# Shaping an antibody interface against a bacterial aldolase

The target is a protein from Planktotalea frisia annotated as 2,4-dihydroxyhept-2-ene-1,7-dioic acid aldolase, and the sequence used may be just one domain of it. The site lies mostly on helices, with neighbouring loops, and mixes hydrophobic, polar and charged side chains.

Target sequence: MKAIASFPTHSANRYLAQLCDHFGRKIKAEHGDAKGSIEFSFGRCQLTASDSDLEILAQADDQTRLDQVIGILTSHLERFAFRENPFLDWQKIETNQPT

Starting antibody Fv: VH: QVQLQQPGTDLVKPGASVKLSCKASGYSIIQLNLHWVKQRPGQGLEWIGNIHPYDDYINQNEKFKNKATLTVDKSSSTAYMHLSSLTSEDSAVYYCAIKDQGIYYWGQGTTLTVSS VL: DIVMTQSQKFMSTSVGDRVSVTCKASQNINDHLAWYQQKPGQSPKALIYSATRRHSGVPDRFTGSGSGTDFTLTISDVQSEDLTEYFCEQYYDLPLTFGGGTKLEIK

Folding the sequences together gives this model.
Amino acid sequence: MKAIASFPTHSANRYLAQLCDHFGRKIKAEHGDAKGSIEFSFGRCQLTASDSDLEILAQADDQTRLDQVIGILTSHLERFAFRENPFLDWQKIETNQPT
Amino acid sequence: QVQLQQPGTDLVKPGASVKLSCKASGYSIIQLNLHWVKQRPGQGLEWIGNIHPYDDYINQNEKFKNKATLTVDKSSSTAYMHLSSLTSEDSAVYYCAIKDQGIYYWGQGTTLTVSS
Amino acid sequence: DIVMTQSQKFMSTSVGDRVSVTCKASQNINDHLAWYQQKPGQSPKALIYSATRRHSGVPDRFTGSGSGTDFTLTISDVQSEDLTEYFCEQYYDLPLTFGGGTKLEIK
């Protein structure tokens, strides 16, 4: 199951790095070239920064685990971007597999 | 559905300590910041602080720095606030709340009465 | 600390009227403002966040406006259940702080 959100900001790469560095103290996380990844035990995410936007793709095996990934990423971004009042409008992505 | 369960009342003596609990259900407690708010009778709301249960990161109002200690037991999905050296000024309703993108979802509150 | 001031502790209104509750911040807080409703013996209920955005399930008659330091919660077509207390909250800087409240009463 997958969900995607974006956060308009001119500090996208800084927040991407903060998120990856923060979680990378205890779990597999890496970043470079305006991209990042974080591997939670309950799911994972991929981050992409542009000059004006931070995009986050969250992914997990079921809805409960996906909600954990979404919640942790959103609440940590709110901490790092406190002054910008971030709002992540998470949209589900259909993950239907062609047969 | 998300629920934050708090005991309705507690009665304690001045100088004692109390540990207020907040049990989360309907979501994973590690997802969101959990906040504590004080409301004295006939008065407004005071933010005490928050804790993020995933990494135990705490922000606390300096006013409550030496009064309140915030903890979480992830295995029981329960947040705690320890209040020390109780006085009549600590008599209040104490709410726990989770905050999701600027919006609180509140527990029902615990009414603490500190009386001799 | 950012002081949030609701200058009117009590406001009188009638069912069907339009009423505005004001909140003033002691410094610029951009749009980092929420409005809450609290009925007697109940916990607060979120109405508005980001100064103007209505929380899910909140009736259209509740409208938030303002930015910077001056904010307004407007209730159009007041209902009897709206005759209760309203608080603002800033979340621009720590500690998070609340207004003192405004109680709407029947005229």
């Amino acid at each position: 199951m997958k969900a995607i959100a974006s956060f308009p900001t001119h500090s996208a790469n800084r927040y991407l790095a903060q998120l990856c560095d923060h979680f990378g103290r205890k779990i597999k996380a890496e970043h470079g070239d305006a991209k990042g990844s974080i591997e939670f035990s309950f799911g994972r995410c991929q981050l992409t920064a542009s000059d004006s936007d931070l995009e986050i793709l969250a992914q997990a095996d079921d809805q409960t685990r996906l909600d954990q990934v979404i919640g942790i990423l959103t609440s940590h971004l709110e901490r790092f971007a406190f002054r910008e009042n971030p709002f992540l409008d998470w949209q589900k992505i259909e993950t239907n597999q062609p047969t | 559905q998300v629920q934050l369960q708090q005991p309705g009342t507690d009665l304690v003596k001045p100088g004692a300590s109390v540990k207020l609990s907040c049990k989360a259900s309907g979501y994973s407690i590690i997802q969101l910041n959990l906040h504590w708010v004080k409301q004295r009778p006939g008065q407004g709301l005071e933010w005490i602080g928050n804790i993020h249960p995933y990494d135990d990161y705490i922000n606390q109002n300096e006013k409550f720095k030496n009064k309140a200690t915030l903890t979480v037991d992830k295995s029981s999905s329960t947040a705690y606030m320890h209040l020390s050296s109780l006085t009549s000024e600590d008599s209040a309703v104490y709410y726990c709340a989770i905050k999701d993108q600027g919006i609180y979802y509140w527990g029902q509150g615990t009414t603490l009465t500190v009386s001799s | 600390d950012i002081v949030m001031t609701q200058s009117q502790k009590f406001m009188s209104t009638s069912v069907g009227d339009r009423v505005s509750v004001t909140c003033k911040a002691s410094q610029n807080i951009n749009d980092h403002l929420a409005w809450y409703q609290q009925k007697p013996g109940q916990s607060p209920k979120a109405l508005i966040y980001s100064a103007t955005r209505r929380h899910s399930g909140v009736p259209d008659r509740f409208t938030g406006s303002g930015s910077g330091t001056d904010f307004t919660l407007t209730i159009s077509d007041v209902q009897s259940e709206d005759l209760t207390e309203y608080f603002c909250e800033q979340y621009y800087d720590l500690p998070l702080t609340f207004g003192g409240g405004t109680k709407l009463e029947i005229k």

All structures and changes in binding described here come from computation, not measurement. Numbering is sequential along each chain. Antibody residues are marked VH or VL, and all others belong to the target. Each mutant is built on and compared with the reference, the best design so far.

## The VL edge and CDR-H2

Once VL p.Ser50Asn and VL p.Leu94Val are made, the antibody is predicted to grip the target far more loosely than the reference does. VL Asn50 keeps the serine's hydrogen bond to target Asn85, and neither residue at VL 94 makes a steady contact. The contacts do not explain the loss.

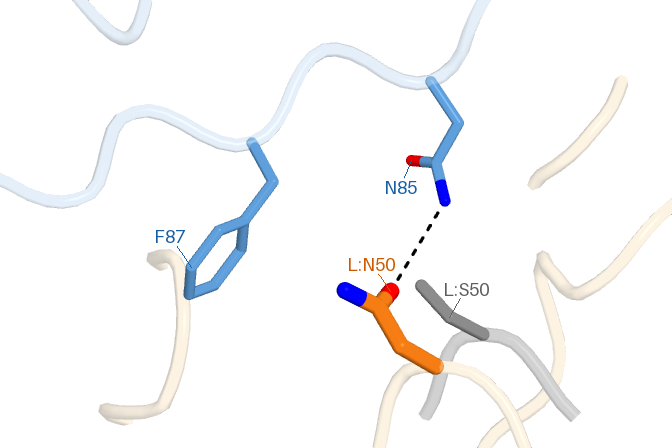
VL p.Ser50Asn beside target Asn85 and Phe87, with the old side chain gray, the new one orange and target residues blue. Throughout, dashed lines are the polar contacts of just the one model drawn; only those that persist from model to model count as bonds in the text.

Introduced together, VH p.His52Ser and VH p.Tyr54Ser are a large predicted setback. In the reference, VH His52 hydrogen-bonds to target Ser75 and rests against His76, while VH Tyr54 lies among Phe23, Phe40, Phe42 and Ile72. The mutant has no reliable pose, but two short serines would probably leave these surfaces uncovered.

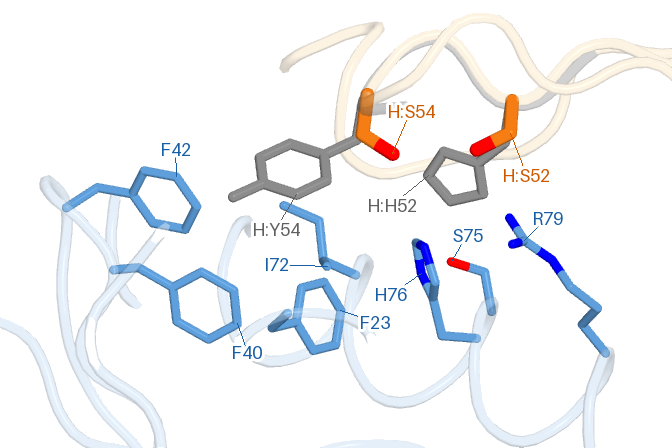
VH p.His52Ser and p.Tyr54Ser, overlaid on the earlier pose, near target Phe23, Ile72, Ser75 and His76.

Predicted binding under VL p.His32Asn is impaired. The histidine lies against target Asn85 and hydrogen-bonds to the backbone of Phe82, Arg83 and Asn85. Asparagine still touches Asn85 but keeps only the bond to Phe82, so the smaller side chain seems to span this backbone less well.

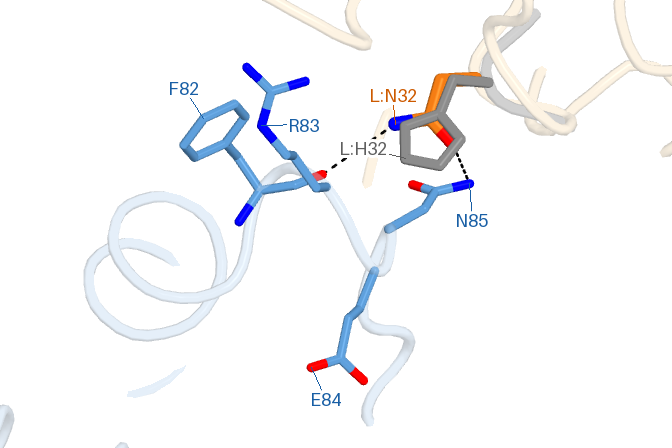
VL p.His32Asn beside target Phe82, Arg83, Glu84 and Asn85.

The mutant with VH p.Tyr54Val and VH p.Asp55Asn performs far worse than the reference in the prediction. Its placement is uncertain. Valine gives up the aromatic ring, and asparagine removes the charge of VH Asp55, which forms a salt bridge with target Arg79 and hydrogen-bonds to His22 and His76. Either loss could be responsible.

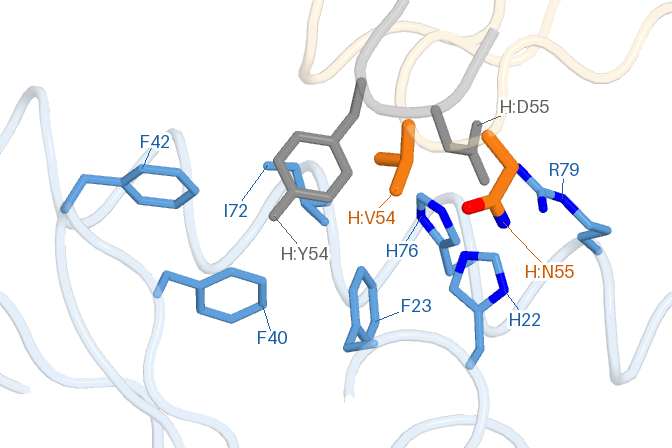
VH p.Tyr54Val and p.Asp55Asn, overlaid on the earlier pose, near target His22, Phe23, His76 and Arg79.

## CDR-H1 and its neighbours

The predicted effect of VH p.Gln31Lys with VH p.Asp55Trp is much weaker binding. VH Gln31 lies against target Asp67 and Gln68, and its backbone bonds to Ser75. No dependable pose shows what lysine does instead. Tryptophan cannot form the salt bridge to target Arg79 and may also crowd the site.

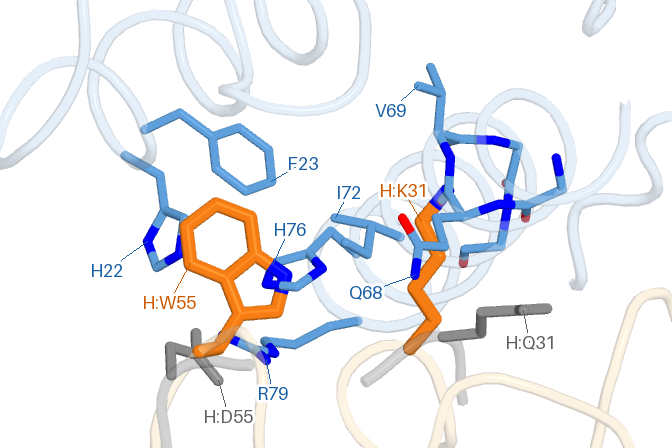
VH p.Gln31Lys and p.Asp55Trp, overlaid on the earlier pose, near target His22, Asp67, Gln68 and Arg79.

The mutant combining VH p.Gln31Met, VH p.His52Tyr and VH p.Asp100Tyr behaves as an improved binder in the model. VH Tyr52 trades the histidine's hydrogen bond for packing against target Ser75 and Arg79. VH Tyr100 reaches Thr74, where aspartate had no steady partner, while VH Met31 only grazes Ser75. Nearby, VH Leu32 gains target Gly71, though VH Ser28 and VH Ile30 lose contacts. Added aromatic packing may explain the gain, but no edit can be credited alone. All three enter the reference.

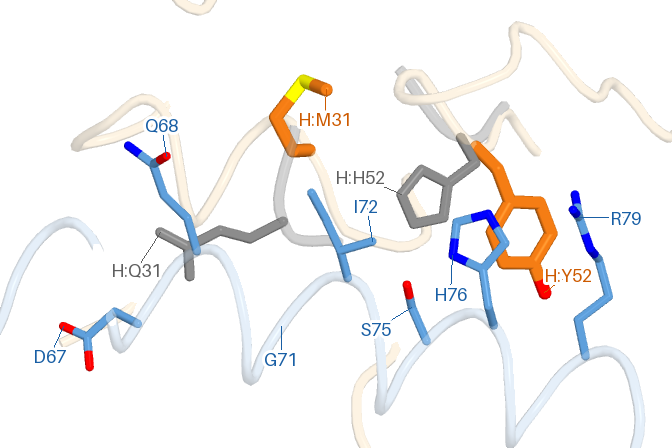
VH p.Gln31Met and p.His52Tyr near target Asp67, Gln68, Ser75 and Arg79.

Once VH p.Leu32Phe is made, the antibody is expected to hold the target about as tightly as the reference does. Leucine sits against target Gly71, whereas phenylalanine merely brushes Ser75. Neighbouring VH residues gain contacts with Asp67 and Ile72, and VL Tyr92 loses a hydrogen bond to Arg83. These shifts may cancel, and leucine stays.

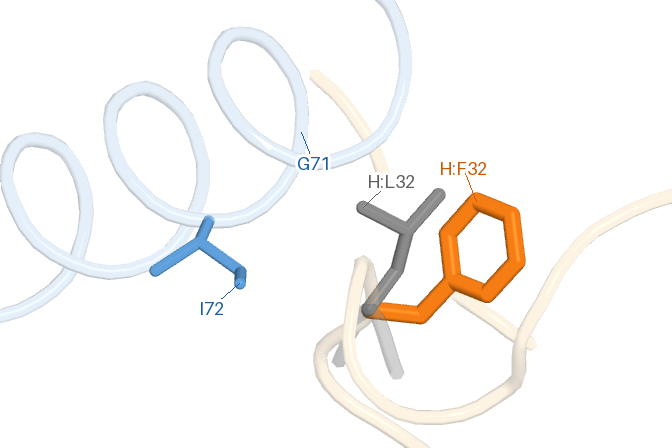
VH p.Leu32Phe beside target Gly71 and Ile72.

## CDR-H2 and CDR-H3 along the helices

Introduced into this binder, VH p.Tyr54Leu and VH p.Tyr100Trp are a predicted setback. VH Leu54 keeps target Phe23, Ile72 and His76 but loses Phe40. VH Trp100 retains Thr74 and adds Gly71, which VH Leu32 gives up. Poorer filling at VH 54 is a plausible cause, though the tryptophan may share the blame.

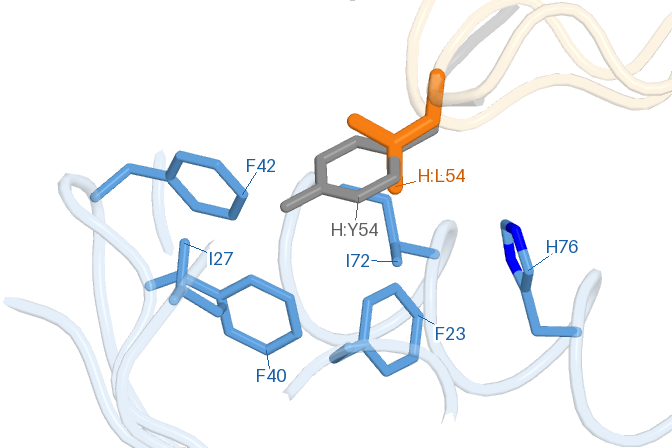
VH p.Tyr54Leu among target Phe23, Phe40, Ile72 and His76.

Predicted binding under VH p.Tyr54Trp and VH p.Gly102Arg is improved. VH Trp54 leaves target Phe40 but keeps Phe23, Ile72 and His76, extends to His22, Lys26 and Ile27, and makes a backbone hydrogen bond to Lys26. Where VH Gly102 hardly reached Glu78, arginine lies against Asn85 and Phe87 and bonds to the side chain and backbone of Asn85. VH Met31 also settles against Gln68, Gly71 and Ile72, while VL loses some hydrogen bonds. Both larger side chains cover more surface, so either or both may help. This mutant becomes the reference.

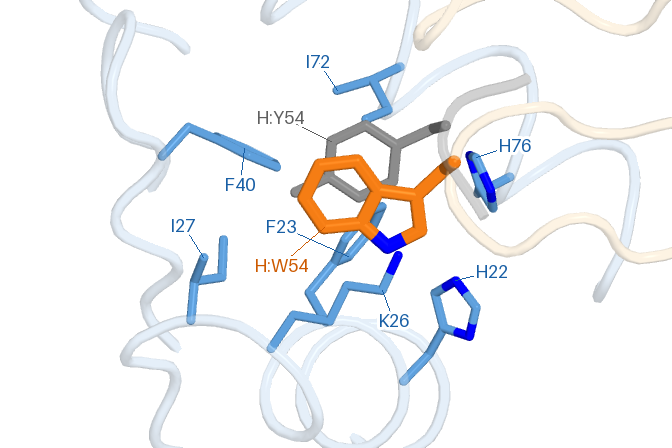
VH p.Tyr54Trp among target His22, Phe23, Lys26, Ile27, Ile72 and His76.

The mutant with VH p.Tyr52Trp and VH p.Tyr100Leu is computed to perform worse than the reference. VH Trp52 keeps target Arg79 and adds His76, but VH Leu100 loses Thr74 and only skims Gly71. The loss at Thr74 may outweigh the extra contact, or tryptophan may itself fit less well.

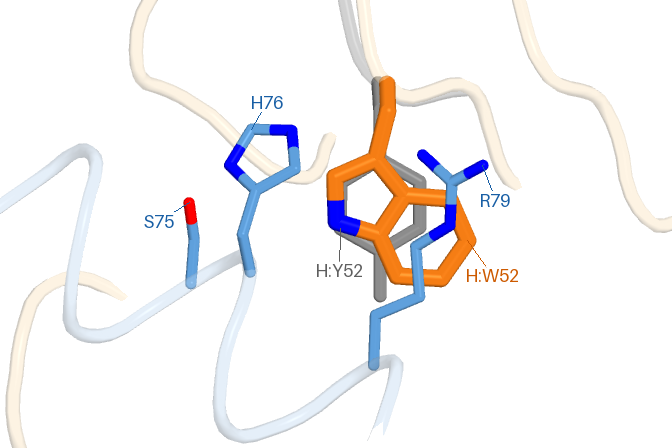
VH p.Tyr52Trp beside target Ser75, His76 and Arg79.

The expected effect of VH p.Tyr52Gln, VH p.Trp54Ala and VL p.His32Leu is much weaker binding. VH Gln52 stays against target Arg79 and adds hydrogen bonds to it and to the Ser75 backbone. VL Leu32 moves from Asn85 to Arg83. VH Ala54 retains only faint contact with Ile72 and His76, suggesting that new hydrogen bonds cannot repay such a loss of packing.

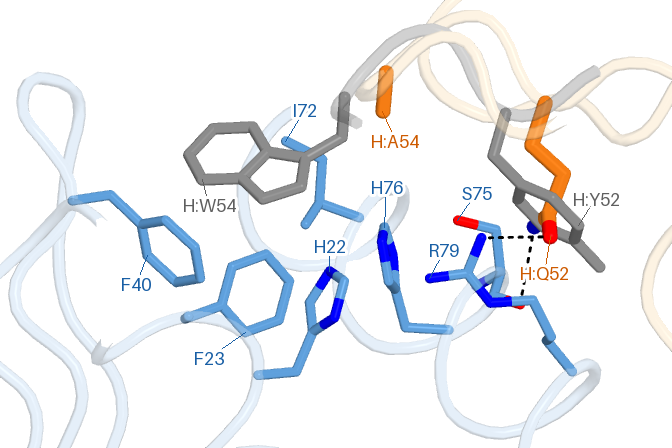
VH p.Trp54Ala and p.Tyr52Gln near target Phe23, Ile72, Ser75 and Arg79.

The mutant carrying VH p.Tyr52Asn and VH p.Tyr57Glu behaves as a severely compromised binder in the model. Both tyrosines lie against target Arg79, and aromatic rings pair well with arginine's flat, charged end. Glutamate might seem a natural partner too, but without the rings no convincing pose emerges.

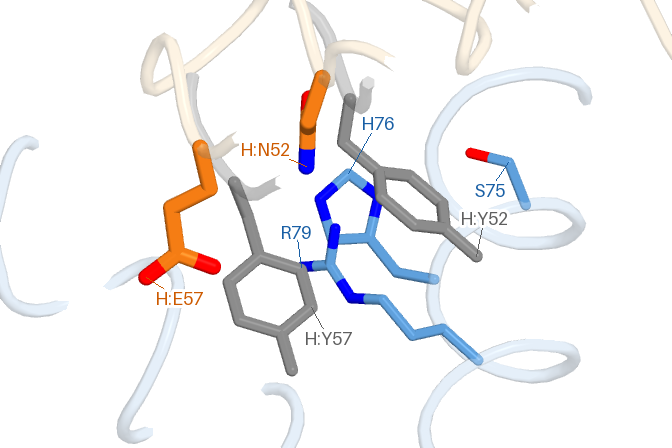
VH p.Tyr52Asn and p.Tyr57Glu beside target Ser75, His76 and Arg79.

Once VH p.Asp55Tyr is made, the predicted grip is far looser than that of the reference. Aspartate touches target His22 and forms the salt bridge to Arg79, while the mutant cannot be placed reliably. This single edit isolates the position. Together with the asparagine and tryptophan mutants, it suggests that a small, negative side chain matters here.

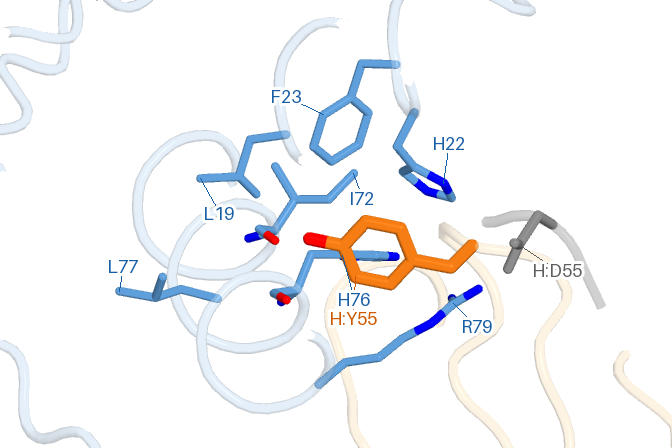
VH p.Asp55Tyr, overlaid on the earlier pose, near target His22, His76 and Arg79.

Introduced together, VH p.Trp54Thr and VH p.Arg102Tyr are a large predicted setback. VH Thr54 hydrogen-bonds to target His22 and His76 but loses Phe23, Lys26 and Ile27. VH Tyr102 leaves Asn85, lies against Thr74, Glu78, Phe87 and Leu88, and bonds to the Leu88 backbone. These new contacts apparently cannot replace the old ones.

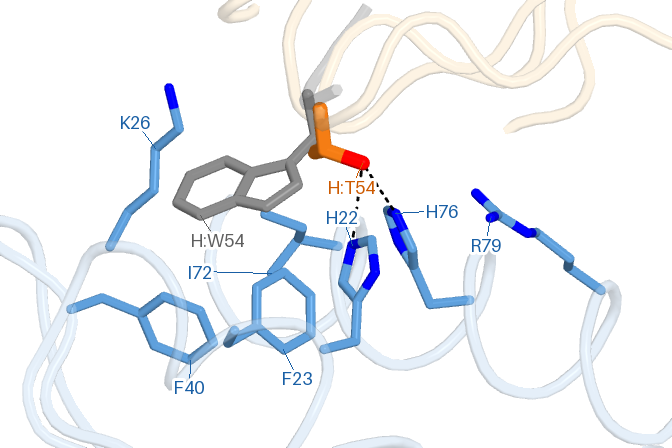
VH p.Trp54Thr among target His22, Phe23, Lys26, Ile72 and His76.

Predicted binding under VH p.Trp54Tyr and VH p.Tyr57Phe is impaired. VH Phe57 rests on target Arg79 just as tyrosine does, whereas VH Tyr54 loses His22 and Ile27. This points toward the broader tryptophan ring as the better fit, although the missing hydroxyl at VH 57 could also count.

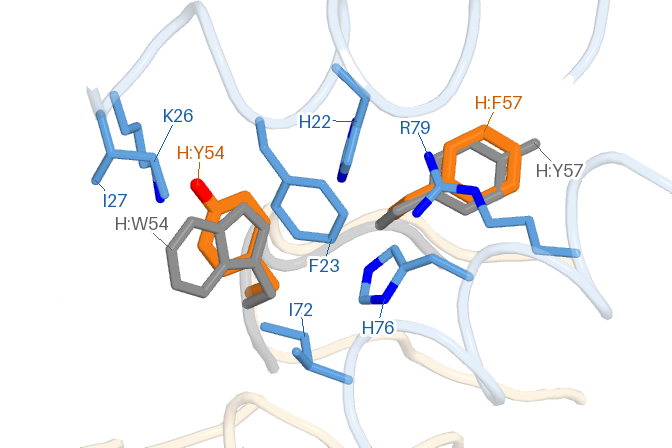
VH p.Trp54Tyr and p.Tyr57Phe near target His22, Ile27, His76 and Arg79.

## CDR-H3 and CDR-H1

The mutant with VH p.Ile30Arg and VH p.Tyr100His performs worse than the reference in the prediction. VH Arg30 gives up isoleucine's hydrophobic contact with target Phe42 and just brushes Ile72. VH His100 loses Thr74 and only grazes Asp67 and Gly71. VH Gln101 and VH Arg102 also lose bonds to the target backbone, so the cost may be spread across both loops.

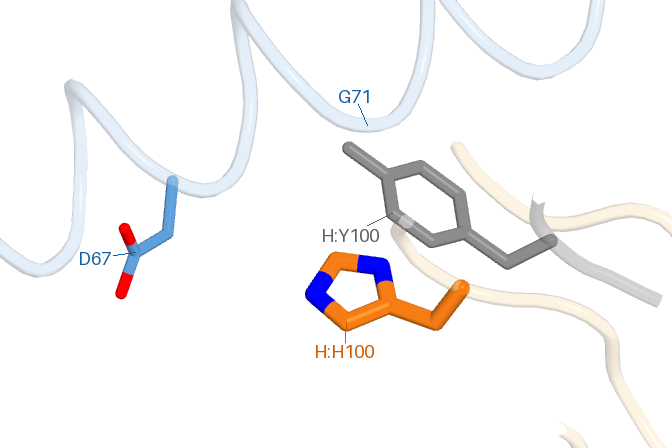
VH p.Tyr100His near target Asp67 and Gly71, with the old binder overlaid on the new pose.

The predicted effect of VH p.Tyr104Leu is stronger binding. Neither side chain makes steady contact with the target. Elsewhere, VL His32 gains a hydrogen bond to target Asn85, while VH Arg102 loses one and keeps its bond to that residue's backbone. The contacts leave the gain unexplained, though a shift in how CDR-H3 sits is possible. Leucine enters the reference.

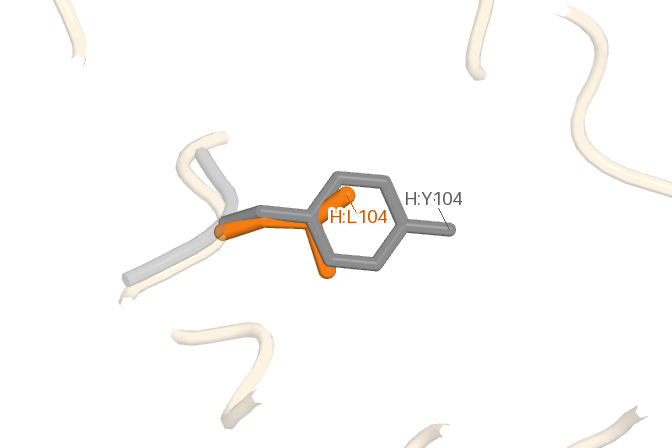
VH p.Tyr104Leu, with no target residue close enough to be drawn.

The mutant combining VH p.Ile30Pro, VH p.Asn33Asp and VH p.Arg102His behaves as a severely compromised binder in the model. VH Pro30 swaps target Phe42 for Gln68, and VH Asp33 loses asparagine's faint contact with Ser75. VH His102 leaves Phe87 but touches Glu78, Asn85 and Pro86, bonding to the latter two. Although VL gains contacts, VH Met31 loses Gln68, Gly71 and its bond to Ser75. A disturbed CDR-H1 is one possible cause.

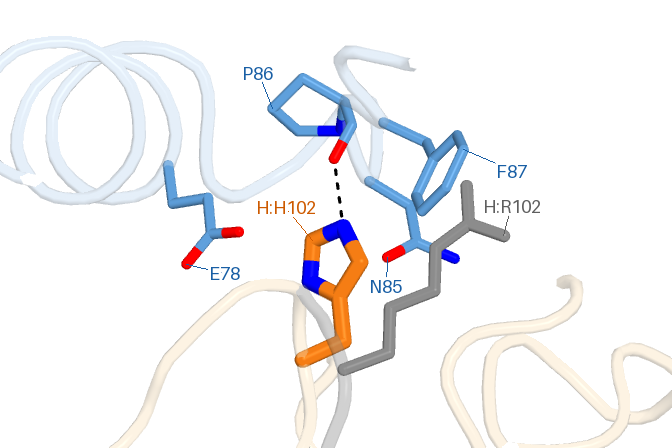
VH p.Arg102His beside target Glu78, Asn85, Pro86 and Phe87.

## The whole interface

The best design carries VH p.Gln31Met, p.His52Tyr, p.Tyr54Trp, p.Asp100Tyr, p.Gly102Arg and p.Tyr104Leu, with VL unchanged. It is predicted to bind far better than the starting antibody, and its interface is modelled with confidence.

Final sequence: VH: QVQLQQPGTDLVKPGASVKLSCKASGYSIIMLNLHWVKQRPGQGLEWIGNIYPWDDYINQNEKFKNKATLTVDKSSSTAYMHLSSLTSEDSAVYYCAIKYQRILYWGQGTTLTVSS VL: DIVMTQSQKFMSTSVGDRVSVTCKASQNINDHLAWYQQKPGQSPKALIYSATRRHSGVPDRFTGSGSGTDFTLTISDVQSEDLTEYFCEQYYDLPLTFGGGTKLEIK

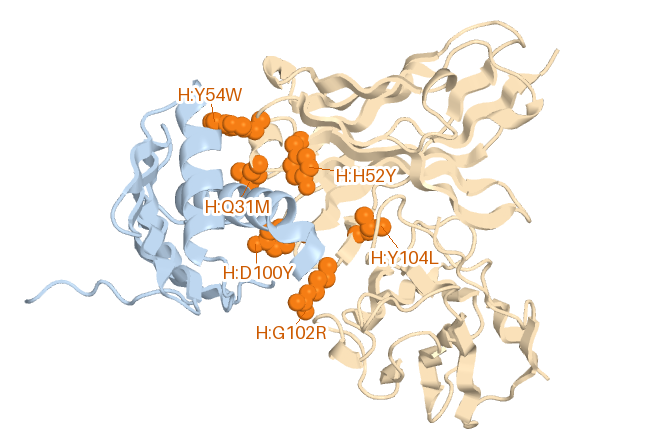
The final complex, with the target pale blue, the binder pale orange and side chains that differ from the start as orange spheres.

The predictions favor an interface centred on CDR-H2. VH 54 suits a large aromatic side chain, preferably tryptophan, covering target His22, Phe23, Lys26, Ile27, Ile72 and His76. Target Arg79 favors aspartate at VH 55, accompanied by tyrosines at VH 52 and 57.

Around this core, the favored design places hydrophobic VH Ile30 on target Phe42, VH Met31 along Gln68, Gly71 and Ile72, and VH Tyr100 on Thr74. The target loop from Asn85 to Leu88 meets side chains that both pack and hydrogen-bond: VH Gln101, VH Arg102 and VL His32. Leucine is favored at VH 104 despite making no steady contact.

The predictions argue against shrinking VH 54, replacing the acid at VH 55, exchanging the rings around target Arg79 for small polar groups, or putting asparagine at VL 32. Most of these preferences come from combined edits, and the firmest are those tested alone, at VH 55, VH 104 and VL 32.